# Designing a minibinder against HslJ

The target is heat shock protein HslJ from Flavobacterium.

Target sequence: MSGDKLPYSVRIEIVKEGQSIKLSGCGNYITDFRLHDIWVLEKLNGEIVTSENFARELPNLEINSISNTFMGFAGCNRMNGTIFFEKGLLRFTDVVTTKMACGENNKEVVFLKTLQSTTHYKVENLRLTLTNSSGNKLVFKKVD

Starting binder sequence: QLFSSYSKKDLDFDEFFGLFLEDENGEKSKLSVYIKGDKVTISLENLPSSLKGAVEASFKIEKKDDPKEVIKAFDNLILESSDDNTITFKVKN

Computed backbone of the complex, before any changes:
Amino acid sequence: MSGDKLPYSVRIEIVKEGQSIKLSGCGNYITDFRLHDIWVLEKLNGEIVTSENFARELPNLEINSISNTFMGFAGCNRMNGTIFFEKGLLRFTDVVTTKMACGENNKEVVFLKTLQSTTHYKVENLRLTLTNSSGNKLVFKKVD
Amino acid sequence: QLFSSYSKKDLDFDEFFGLFLEDENGEKSKLSVYIKGDKVTISLENLPSSLKGAVEASFKIEKKDDPKEVIKAFDNLILESSDDNTITFKVKN
């Protein structure tokens, strides 16, 4: 695939053997490939969660860093969508869910709101932390 | 493919770019550029001959729709290390 449709232009000048050599082209941000994994929710806003906090099971999140898509389970409903990754920031966009009735006392709504408002991420110690601008957090553990 | 064959667990960088480059002879190459603070790592499956032996470099990345919006500019990179697939620069102090 040609790179002529990519949103950034790039110039590189190198010095080699006393000569300046110029390369030019285009590019885009690459999604952090460490995100390319299956993640199970461990904490929601600092609290350890269990399946009892959700209608069926703990949320999980499968990220495809090559296609910039995600899919998973929000605790009751299935979810899928796209990832926007730029300048080290991560957003979950075009989020689509099934619409099953899941009871009133579950954390799916808070989980989905936090996921959809995510702006920052960190991958460390087999954990994925997602954070929004208000400081709300999701902490996932990598599936073995 | 824009990515190298490096293990996912071995990378600790802040930003990731995929670049399509062409030299003055029309020879095309694909680069993965990883940035950690003031260090720039260029990673390929095979380091192109145009980059082998480089001792200094500069990069400028700007948005096509707004050329005044410079995203990254590194004017004074110097060689830190290189091997067959990778060249690493750092910003000169």
């Amino acid at each position: 695939m040609s790179g002529d449709k990519l949103p950034y232009s790039v110039r590189i000048e190198i010095v080699k053997e006393g000569q300046s050599i110029k390369l030019s082209g285009c590019g885009n941000y690459i999604t952090d490939f460490r995100l390319h994994d299956i993640w199970v929710l461990e904490k929601l806003n600092g609290e350890i969660v269990t399946s009892e906090n959700f209608a069926r099971e703990l949320p999980n999140l499968e990220i495809n860093s090559i296609s910039n898509t995600f899919m998973g389970f929000a605790g009751c409903n299935r979810m899928n969508g796209t990832i926007f990754f730029e300048k080290g920031l991560l957003r979950f966009t075009d989020v689509v869910t099934t619409k099953m009735a899941c009871g009133e006392n579950n954390k799916e709504v808070v989980f989905l709101k936090t996921l959809q408002s995510t702006t920052h991420y960190k991958v460390e110690n087999l954990r994925l932390t997602l954070t929004n601008s208000s400081g709300n957090k999701l902490v996932f553990k990598k599936v073995d | 493919q824009l990515f190298s064959s490096y293990s996912k667990k071995d990378l600790d960088f802040d930003e990731f770019f995929g670049l399509f480059l062409e030299d003055e002879n029309g020879e095309k190459s694909k680069l993965s550029v990883y940035i950690k603070g003031d260090k720039v790592t260029i990673s390929l499956e095979n380091l192109p001959s145009s980059l082998k032996g480089a001792v200094e470099a500069s990069f400028k990345i700007e948005k096509k729709d707004d050329p005044k919006e410079v995203i990254k500019a590194f004017d004074n990179l110097i060689l830190e290390s290189s091997d067959d697939n990778t060249i690493t620069f750092k910003v000169k102090n």

None of these binders has been made or tested, so every structure and outcome is a computed prediction.

## The paired strands and nearby loops

Problem: Binder Phe16 touches target Ile30 and Asp32, Gly18 pairs backbones with target Asn28, and Ala54 rests on target Ile14. Does Phe16His/Gly18Ile/Ala54Gln strengthen the binder's hold?

Solution: No, predicted binding stays roughly where it was, and the starting sequence remains the working design. His16 and Ile18 keep their backbone hydrogen bonds and both touch target Ile30, while Gln54 leaves target Ile14. Gains and losses may cancel.

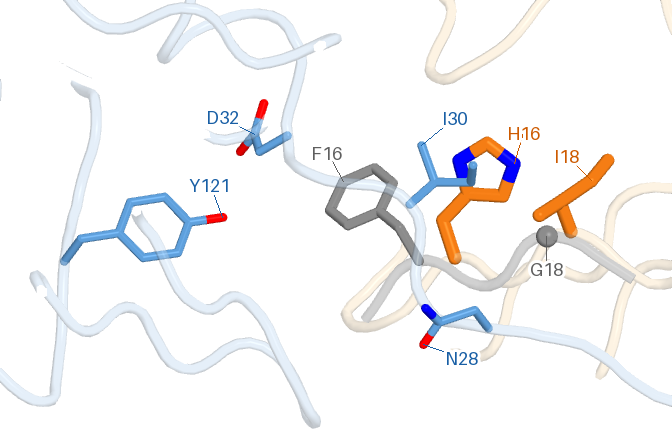
Phe16His/Gly18Ile near target Asn28, Ile30 and Asp32, with old side chains gray, new ones orange and target residues blue. Throughout, dashed lines are the polar contacts of just the one model drawn; some don't hold up in repeat predictions, and the text doesn't count them.

Problem: Binder Leu51 touches target Ile14, and Glu56 lies against target Val15, pairing with its backbone. Should Leu51Ile/Glu56Lys bind worse than the working design?

Solution: No, it is expected to bind about the same and is set aside. Ile51 reaches target Ile14 and Leu23, and Lys56 keeps the glutamate's contacts. Both replacements seem to preserve the old roles.

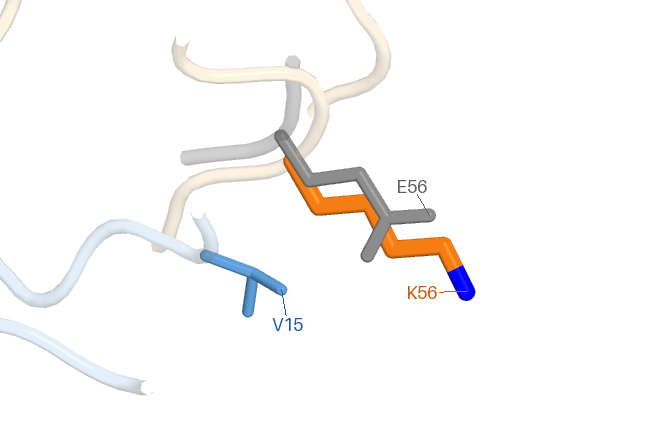
Glu56Lys beside target Val15.

Problem: Binder Phe17 touches target Tyr29, Glu56 meets target Val15, and Glu62 forms a salt bridge with target Arg11. Is Phe17Leu/Glu56Lys/Glu62Tyr a gain or a loss?

Solution: Seemingly neither; the prediction is a wash, and the working design stands. Leu17 and Lys56 keep the same partners. Tyr62 lies against target Ser9 and Arg11 and hydrogen-bonds to the arginine, perhaps making up for the salt bridge.

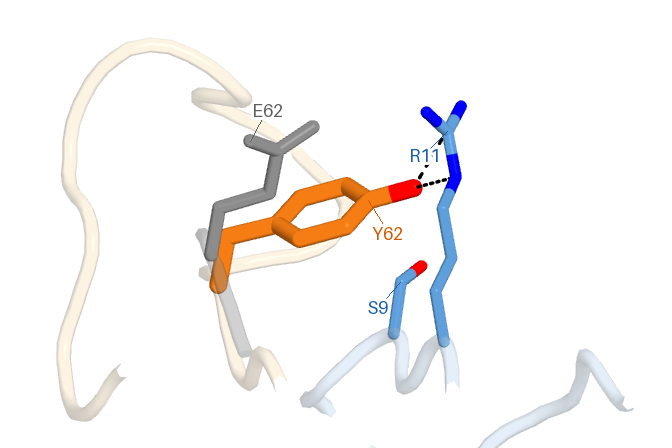
Glu62Tyr beside target Ser9 and Arg11.

Problem: Binder Leu19 touches target Val10, Glu22 pairs backbones with target Ser24, and Lys64 lies along target Leu6 through Ser9. Does Leu19Val/Glu22Lys/Lys64Met tighten binding?

Solution: No, modelled binding hardly moves, and the candidate is dropped. Val19 and Lys22 preserve the old contacts. Met64 loses a hydrogen bond to target Leu6 but keeps its backbone bond to target Pro7, which may suffice.

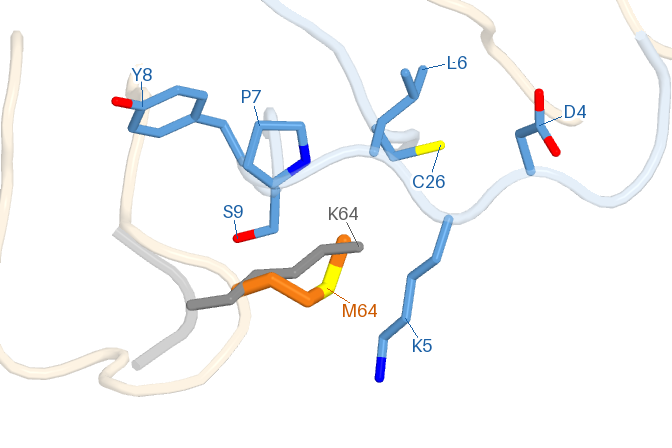
Lys64Met near target Leu6, Pro7, Tyr8 and Ser9.

Problem: Binder Leu11 touches target Phe33, Phe20 meets target Leu6 and Cys26, and Glu62 pairs its charge with target Arg11. Should Leu11Lys/Phe20Leu/Glu62Met bind worse?

Solution: No, it is predicted to bind better and becomes the working design. Lys11 has no lasting contact, and the backbone bond of residue 20 moves from target Cys26 to Asn28. Met62 rests against target Arg11 while still pairing with target Ser9. The binder's first strand may sit better in its new alignment, but no single replacement can be credited.

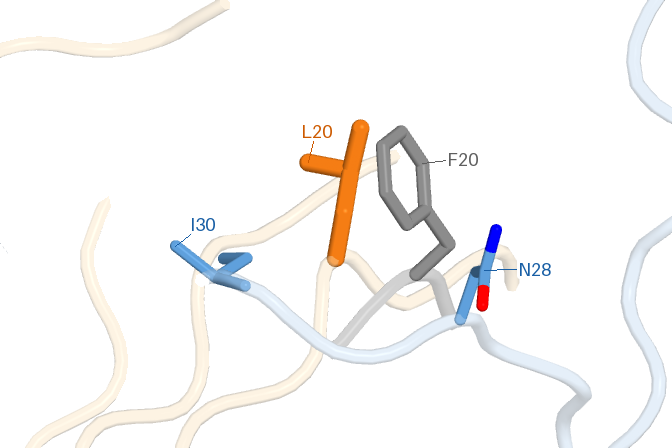
Phe20Leu near target Asn28 and Ile30, with the old binder laid onto the new pose.

## Around target Ile12, Val15 and Asp32

Problem: Binder Phe59 sits against target Ile12, and Met62 meets target Ser9 and Arg11. Is Phe59Leu/Met62Glu a gain or a loss?

Solution: It is a predicted loss and is discarded. The binder shifts, and Glu62 regains the salt bridge to target Arg11 but loses its backbone bond to target Ser9. Leu59 still touches target Ile12. Poorer strand pairing or the smaller side chain at 59 could be responsible.

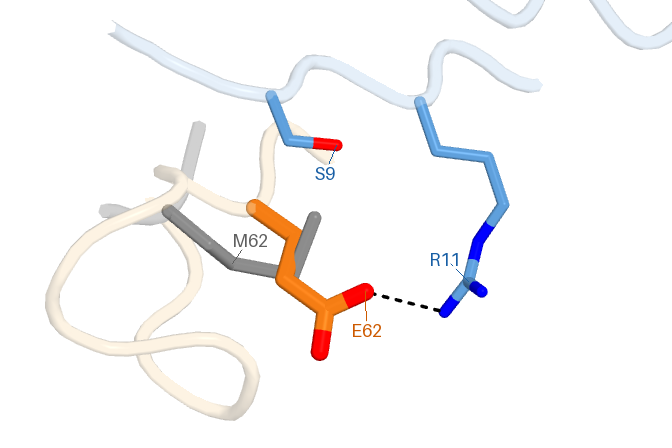
Met62Glu beside target Ser9 and Arg11.

Problem: Binder Phe16 now lies against target Asp32 and Phe33, and Phe59 against target Ile12. Does Phe16Gln/Phe59His strengthen the hold?

Solution: No, computed binding gets far weaker, so both phenylalanines stay. The binder adopts a different pose in which neither new residue keeps a stable contact. Swapping two hydrophobic rings for polar groups probably removes packing that positions it.

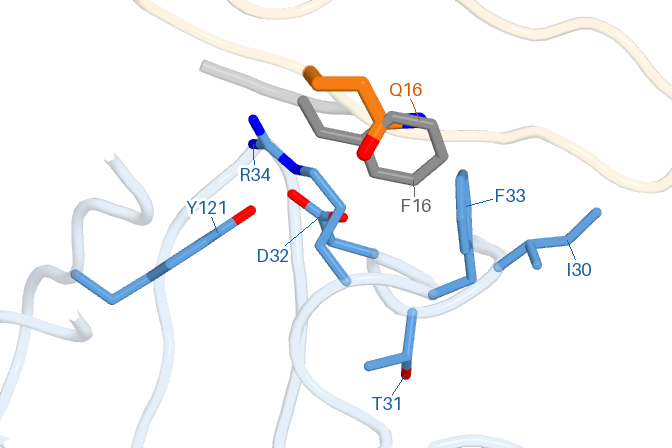
Phe16Gln near target Ile30, Asp32 and Phe33.

Problem: Binder Lys8 has no regular partner, while Met62 meets target Ser9 and Arg11. Should Lys8Trp/Met62Thr bind worse than the working design?

Solution: No, the prediction is about the same, and it is not adopted. In a shifted pose, Trp8 hydrogen-bonds to the backbone of target Ile30 and touches target Thr31, Asp32 and Phe85. Thr62 keeps only the backbone bond to target Ser9, a loss of packing that the tryptophan may offset.

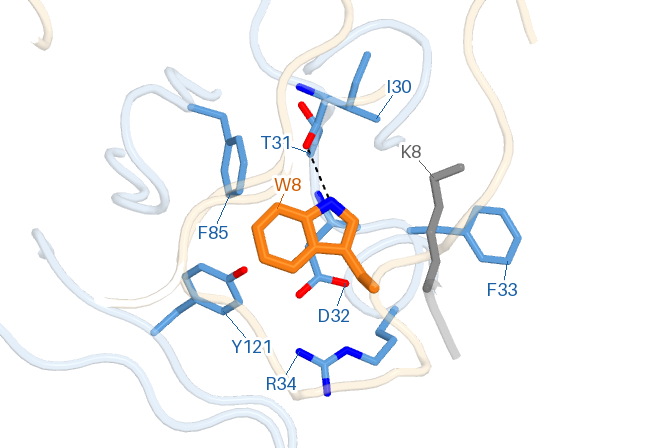
Lys8Trp near target Ile30, Thr31, Asp32 and Phe85, with the old binder laid onto the new pose.

Problem: Binder Val55 rests on target Val15 and pairs with its backbone, while binder Lys72 has no consistent contact. Is Val55Ser/Lys72Asn a gain or a loss?

Solution: It is a predicted gain and becomes the working design. The pose shifts, Ser55 adds a side-chain hydrogen bond to the backbone of target Val15, and Asn72 touches target Lys87. A small hydroxyl may help secure the end of the paired strands, though either replacement could supply the benefit.

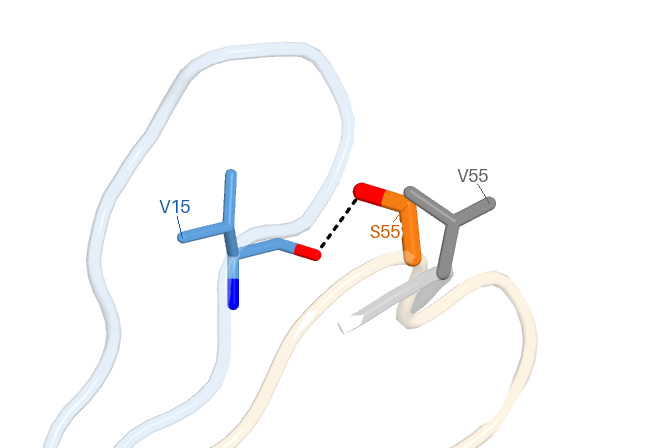
Val55Ser beside target Val15, with the old binder laid onto the new pose.

## The surface from target Tyr8 to Leu23

Problem: Binder Glu15 touches target Tyr29 and Lys87, Leu21 touches target Ile12, Leu23 and Ser24, and Leu51 touches target Ile14 and Leu23. Does Glu15Gln/Leu21Phe/Leu51Glu strengthen binding?

Solution: No, predicted binding weakens, and the working design stands. As the binder shifts, Gln15 loses its partners, and both Phe21 and Glu51 leave target Leu23, although the ring reaches target Val10 and Gly25. A charge beside hydrophobic target Ile14 is one plausible cost.

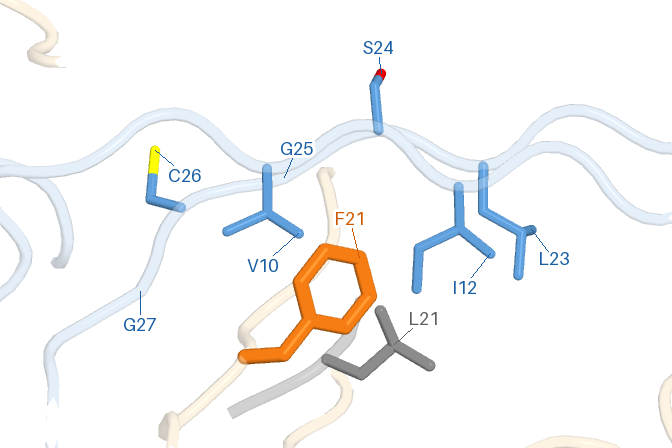
Leu21Phe near target Val10, Ile12 and Leu23, with the old binder laid onto the new pose.

Problem: Binder Ile42 grazes target Ile12, Ser55 hydrogen-bonds to target Val15, and Lys63 touches target Tyr8 and forms a salt bridge with target Glu86. Should Ile42Lys/Ser55Val/Lys63Val bind worse?

Solution: Yes, it is predicted to bind far worse and is rejected. No reliable pose emerges, so contacts cannot explain the result. Chemically, valines can supply neither the hydroxyl bond nor the salt bridge, and Lys42 might bring charge into a hydrophobic region.

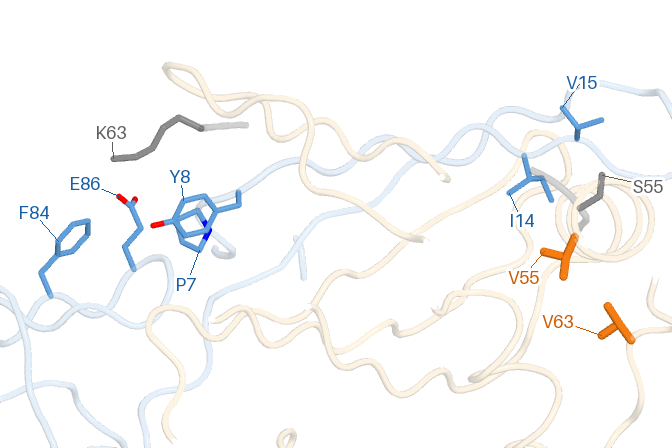
Lys63Val/Ser55Val near target Tyr8, Val15 and Glu86, with the candidate laid onto the earlier design's pose.

Problem: Binder Ser58 pairs backbones with target Glu13, Ile61 touches target Tyr8, and Met62 lies along target Ser9, Val10 and Arg11. Is Ser58Tyr/Ile61Phe/Met62Ser a gain or a loss?

Solution: It is a large computed loss and is not kept. Tyr58 adds packing against target Glu13, while Ser62 retains only its backbone bond. Phe61 spreads over target Tyr8, Val10, Gly27 and Tyr29, and binder Phe17 loses much of that same surface, suggesting that the new ring crowds it out.

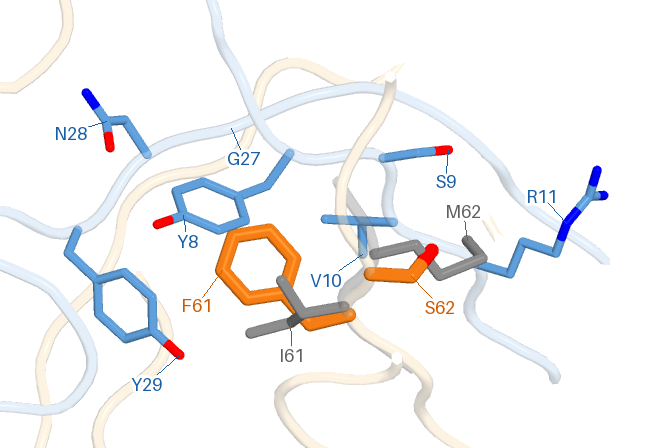
Ile61Phe/Met62Ser near target Tyr8, Ser9, Val10 and Tyr29.

Problem: Binder Asp14 brushes target Lys87 and Gly88, Glu56 meets target Val15, and Phe59 covers target Val10 and Ile12. Does Asp14Met/Glu56Tyr/Phe59Tyr improve the hold?

Solution: No, modelled binding is far weaker, and the candidate is dropped. Met14 finds no stable partner, Tyr56 keeps the old contacts, and Tyr59 loses target Val10. Its hydroxyl may suit this hydrophobic site poorly, though the modest contact changes do not explain so large a drop.

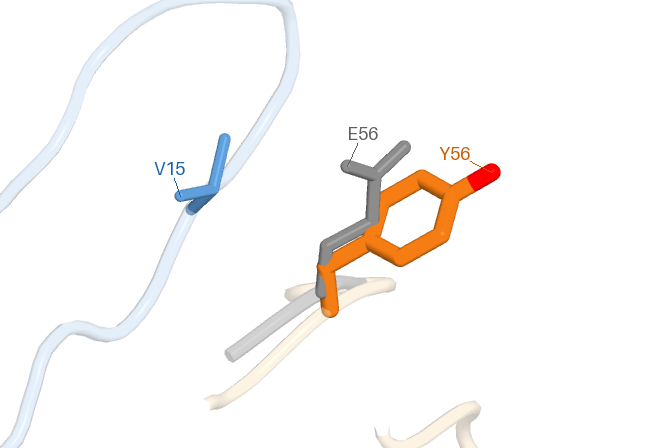
Glu56Tyr beside target Val15.

Problem: Binder Gln1 has no lasting contact, Leu19 touches target Val10 and Gly25, and Lys60 pairs backbones with target Arg11. Should Gln1Trp/Leu19Ile/Lys60Thr bind worse?

Solution: No, expected binding is about the same, and the working design stays. Trp1 only skims target Ile30, Ile19 still touches target Val10, and Thr60 keeps the backbone bond. The main interactions appear to survive.

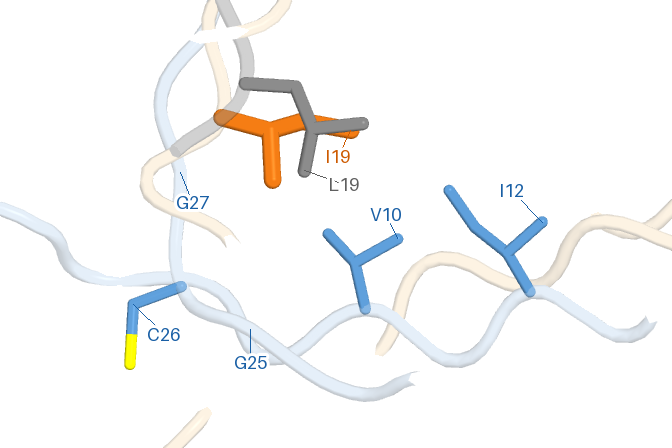
Leu19Ile near target Val10, Ile12 and Gly25.

Problem: Binder Leu51 rests on target Ile14 and Leu23, while Lys64 hydrogen-bonds to target Gly3, Leu6 and Pro7 and touches target Tyr8. Is Leu51Ala/Lys64Gln a gain or a loss?

Solution: The prediction is a loss, so neither replacement is kept. The pose shifts, and Gln64 preserves the hydrogen bonds, but Ala51 scarcely reaches the leucine's partners. Lost hydrophobic packing at 51 seems the likelier cause.

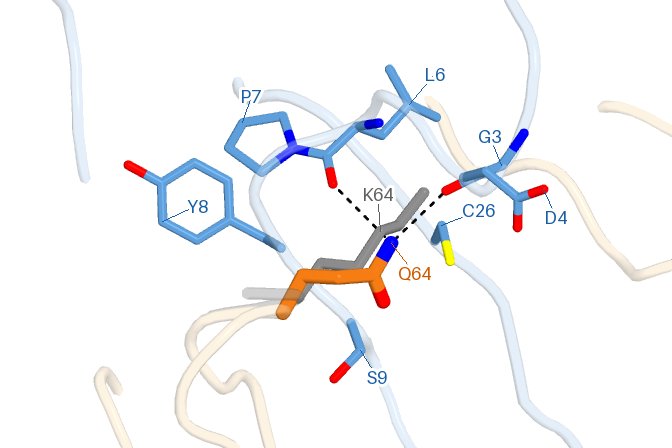
Lys64Gln near target Gly3, Leu6, Pro7 and Tyr8.

Problem: Binder Leu19 touches target Val10 and Gly25, and Ser55 and Glu56 both hydrogen-bond to target Val15. Does Leu19Phe/Ser55Gln/Glu56Leu strengthen binding?

Solution: No, predicted binding gets weaker, and the working design is retained. In a shifted pose, Phe19 spreads onto target Tyr8, Ser9, Cys26 and Gly27, while binder Phe17 loses target Tyr8. Gln55 lacks the serine's side-chain bond, and Leu56 leaves target Val15. Crowding and looser strand pairing may both contribute.

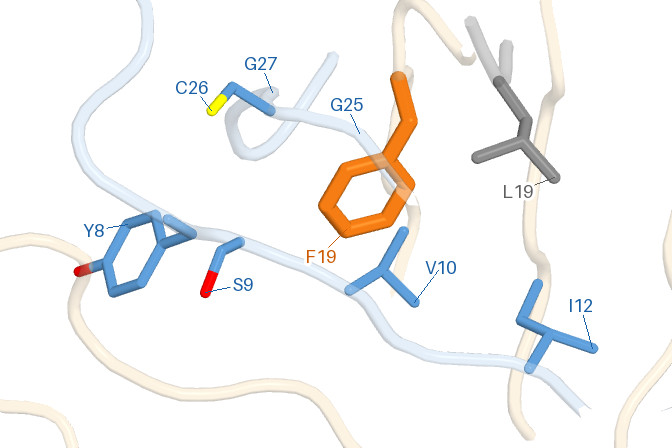
Leu19Phe near target Tyr8, Val10, Cys26 and Gly27.

## The whole interface

The best design carries Leu11Lys/Phe20Leu/Val55Ser/Glu62Met/Lys72Asn and is predicted to bind far better than the start, with a confidently modelled interface.

Final binder sequence: QLFSSYSKKDKDFDEFFGLLLEDENGEKSKLSVYIKGDKVTISLENLPSSLKGASEASFKIMKKDDPKEVINAFDNLILESSDDNTITFKVKN

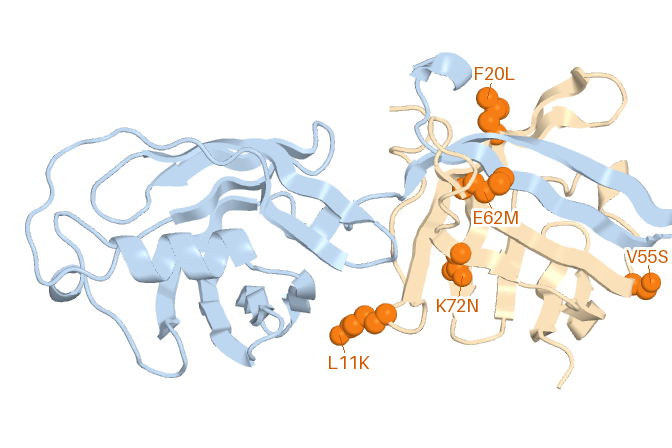
The final complex, with the target pale blue, the binder pale orange and side chains that differ from the start as orange spheres.

The predictions favor two binder strands that pair backbones with the target: residues 16 to 22 along target Ser24 to Ile30, and residues 55 to 62 along target Ser9 to Val15. Where the contact is mainly through backbone, as at binder 22 and 60, other polar side chains appear tolerated. Because replacements always come in groups, each preference is an inference.

For hydrophobic packing, the predictions favor binder Phe59 against target Val10 and Ile12, leucine or isoleucine at 51 against target Ile14 and Leu23, and medium aliphatic side chains at 19, 21 and 61. Binder Phe16 and Phe17 cover target Ile30 and Tyr29. Leucine at 20 and methionine at 62 belong to a favored combination, although threonine at 62 holds level alongside binder Trp8.

At the edges, the favored design has Ser55 bonding to target Val15, Lys63 pairing with target Glu86, Lys64 bonding to the target's N-terminal backbone, and Asn72 beside target Lys87. The predictions argue against replacing binder Phe59, shrinking or charging position 51, and placing bulky rings at 19, 21 or 61, even when those rings touch more of the target.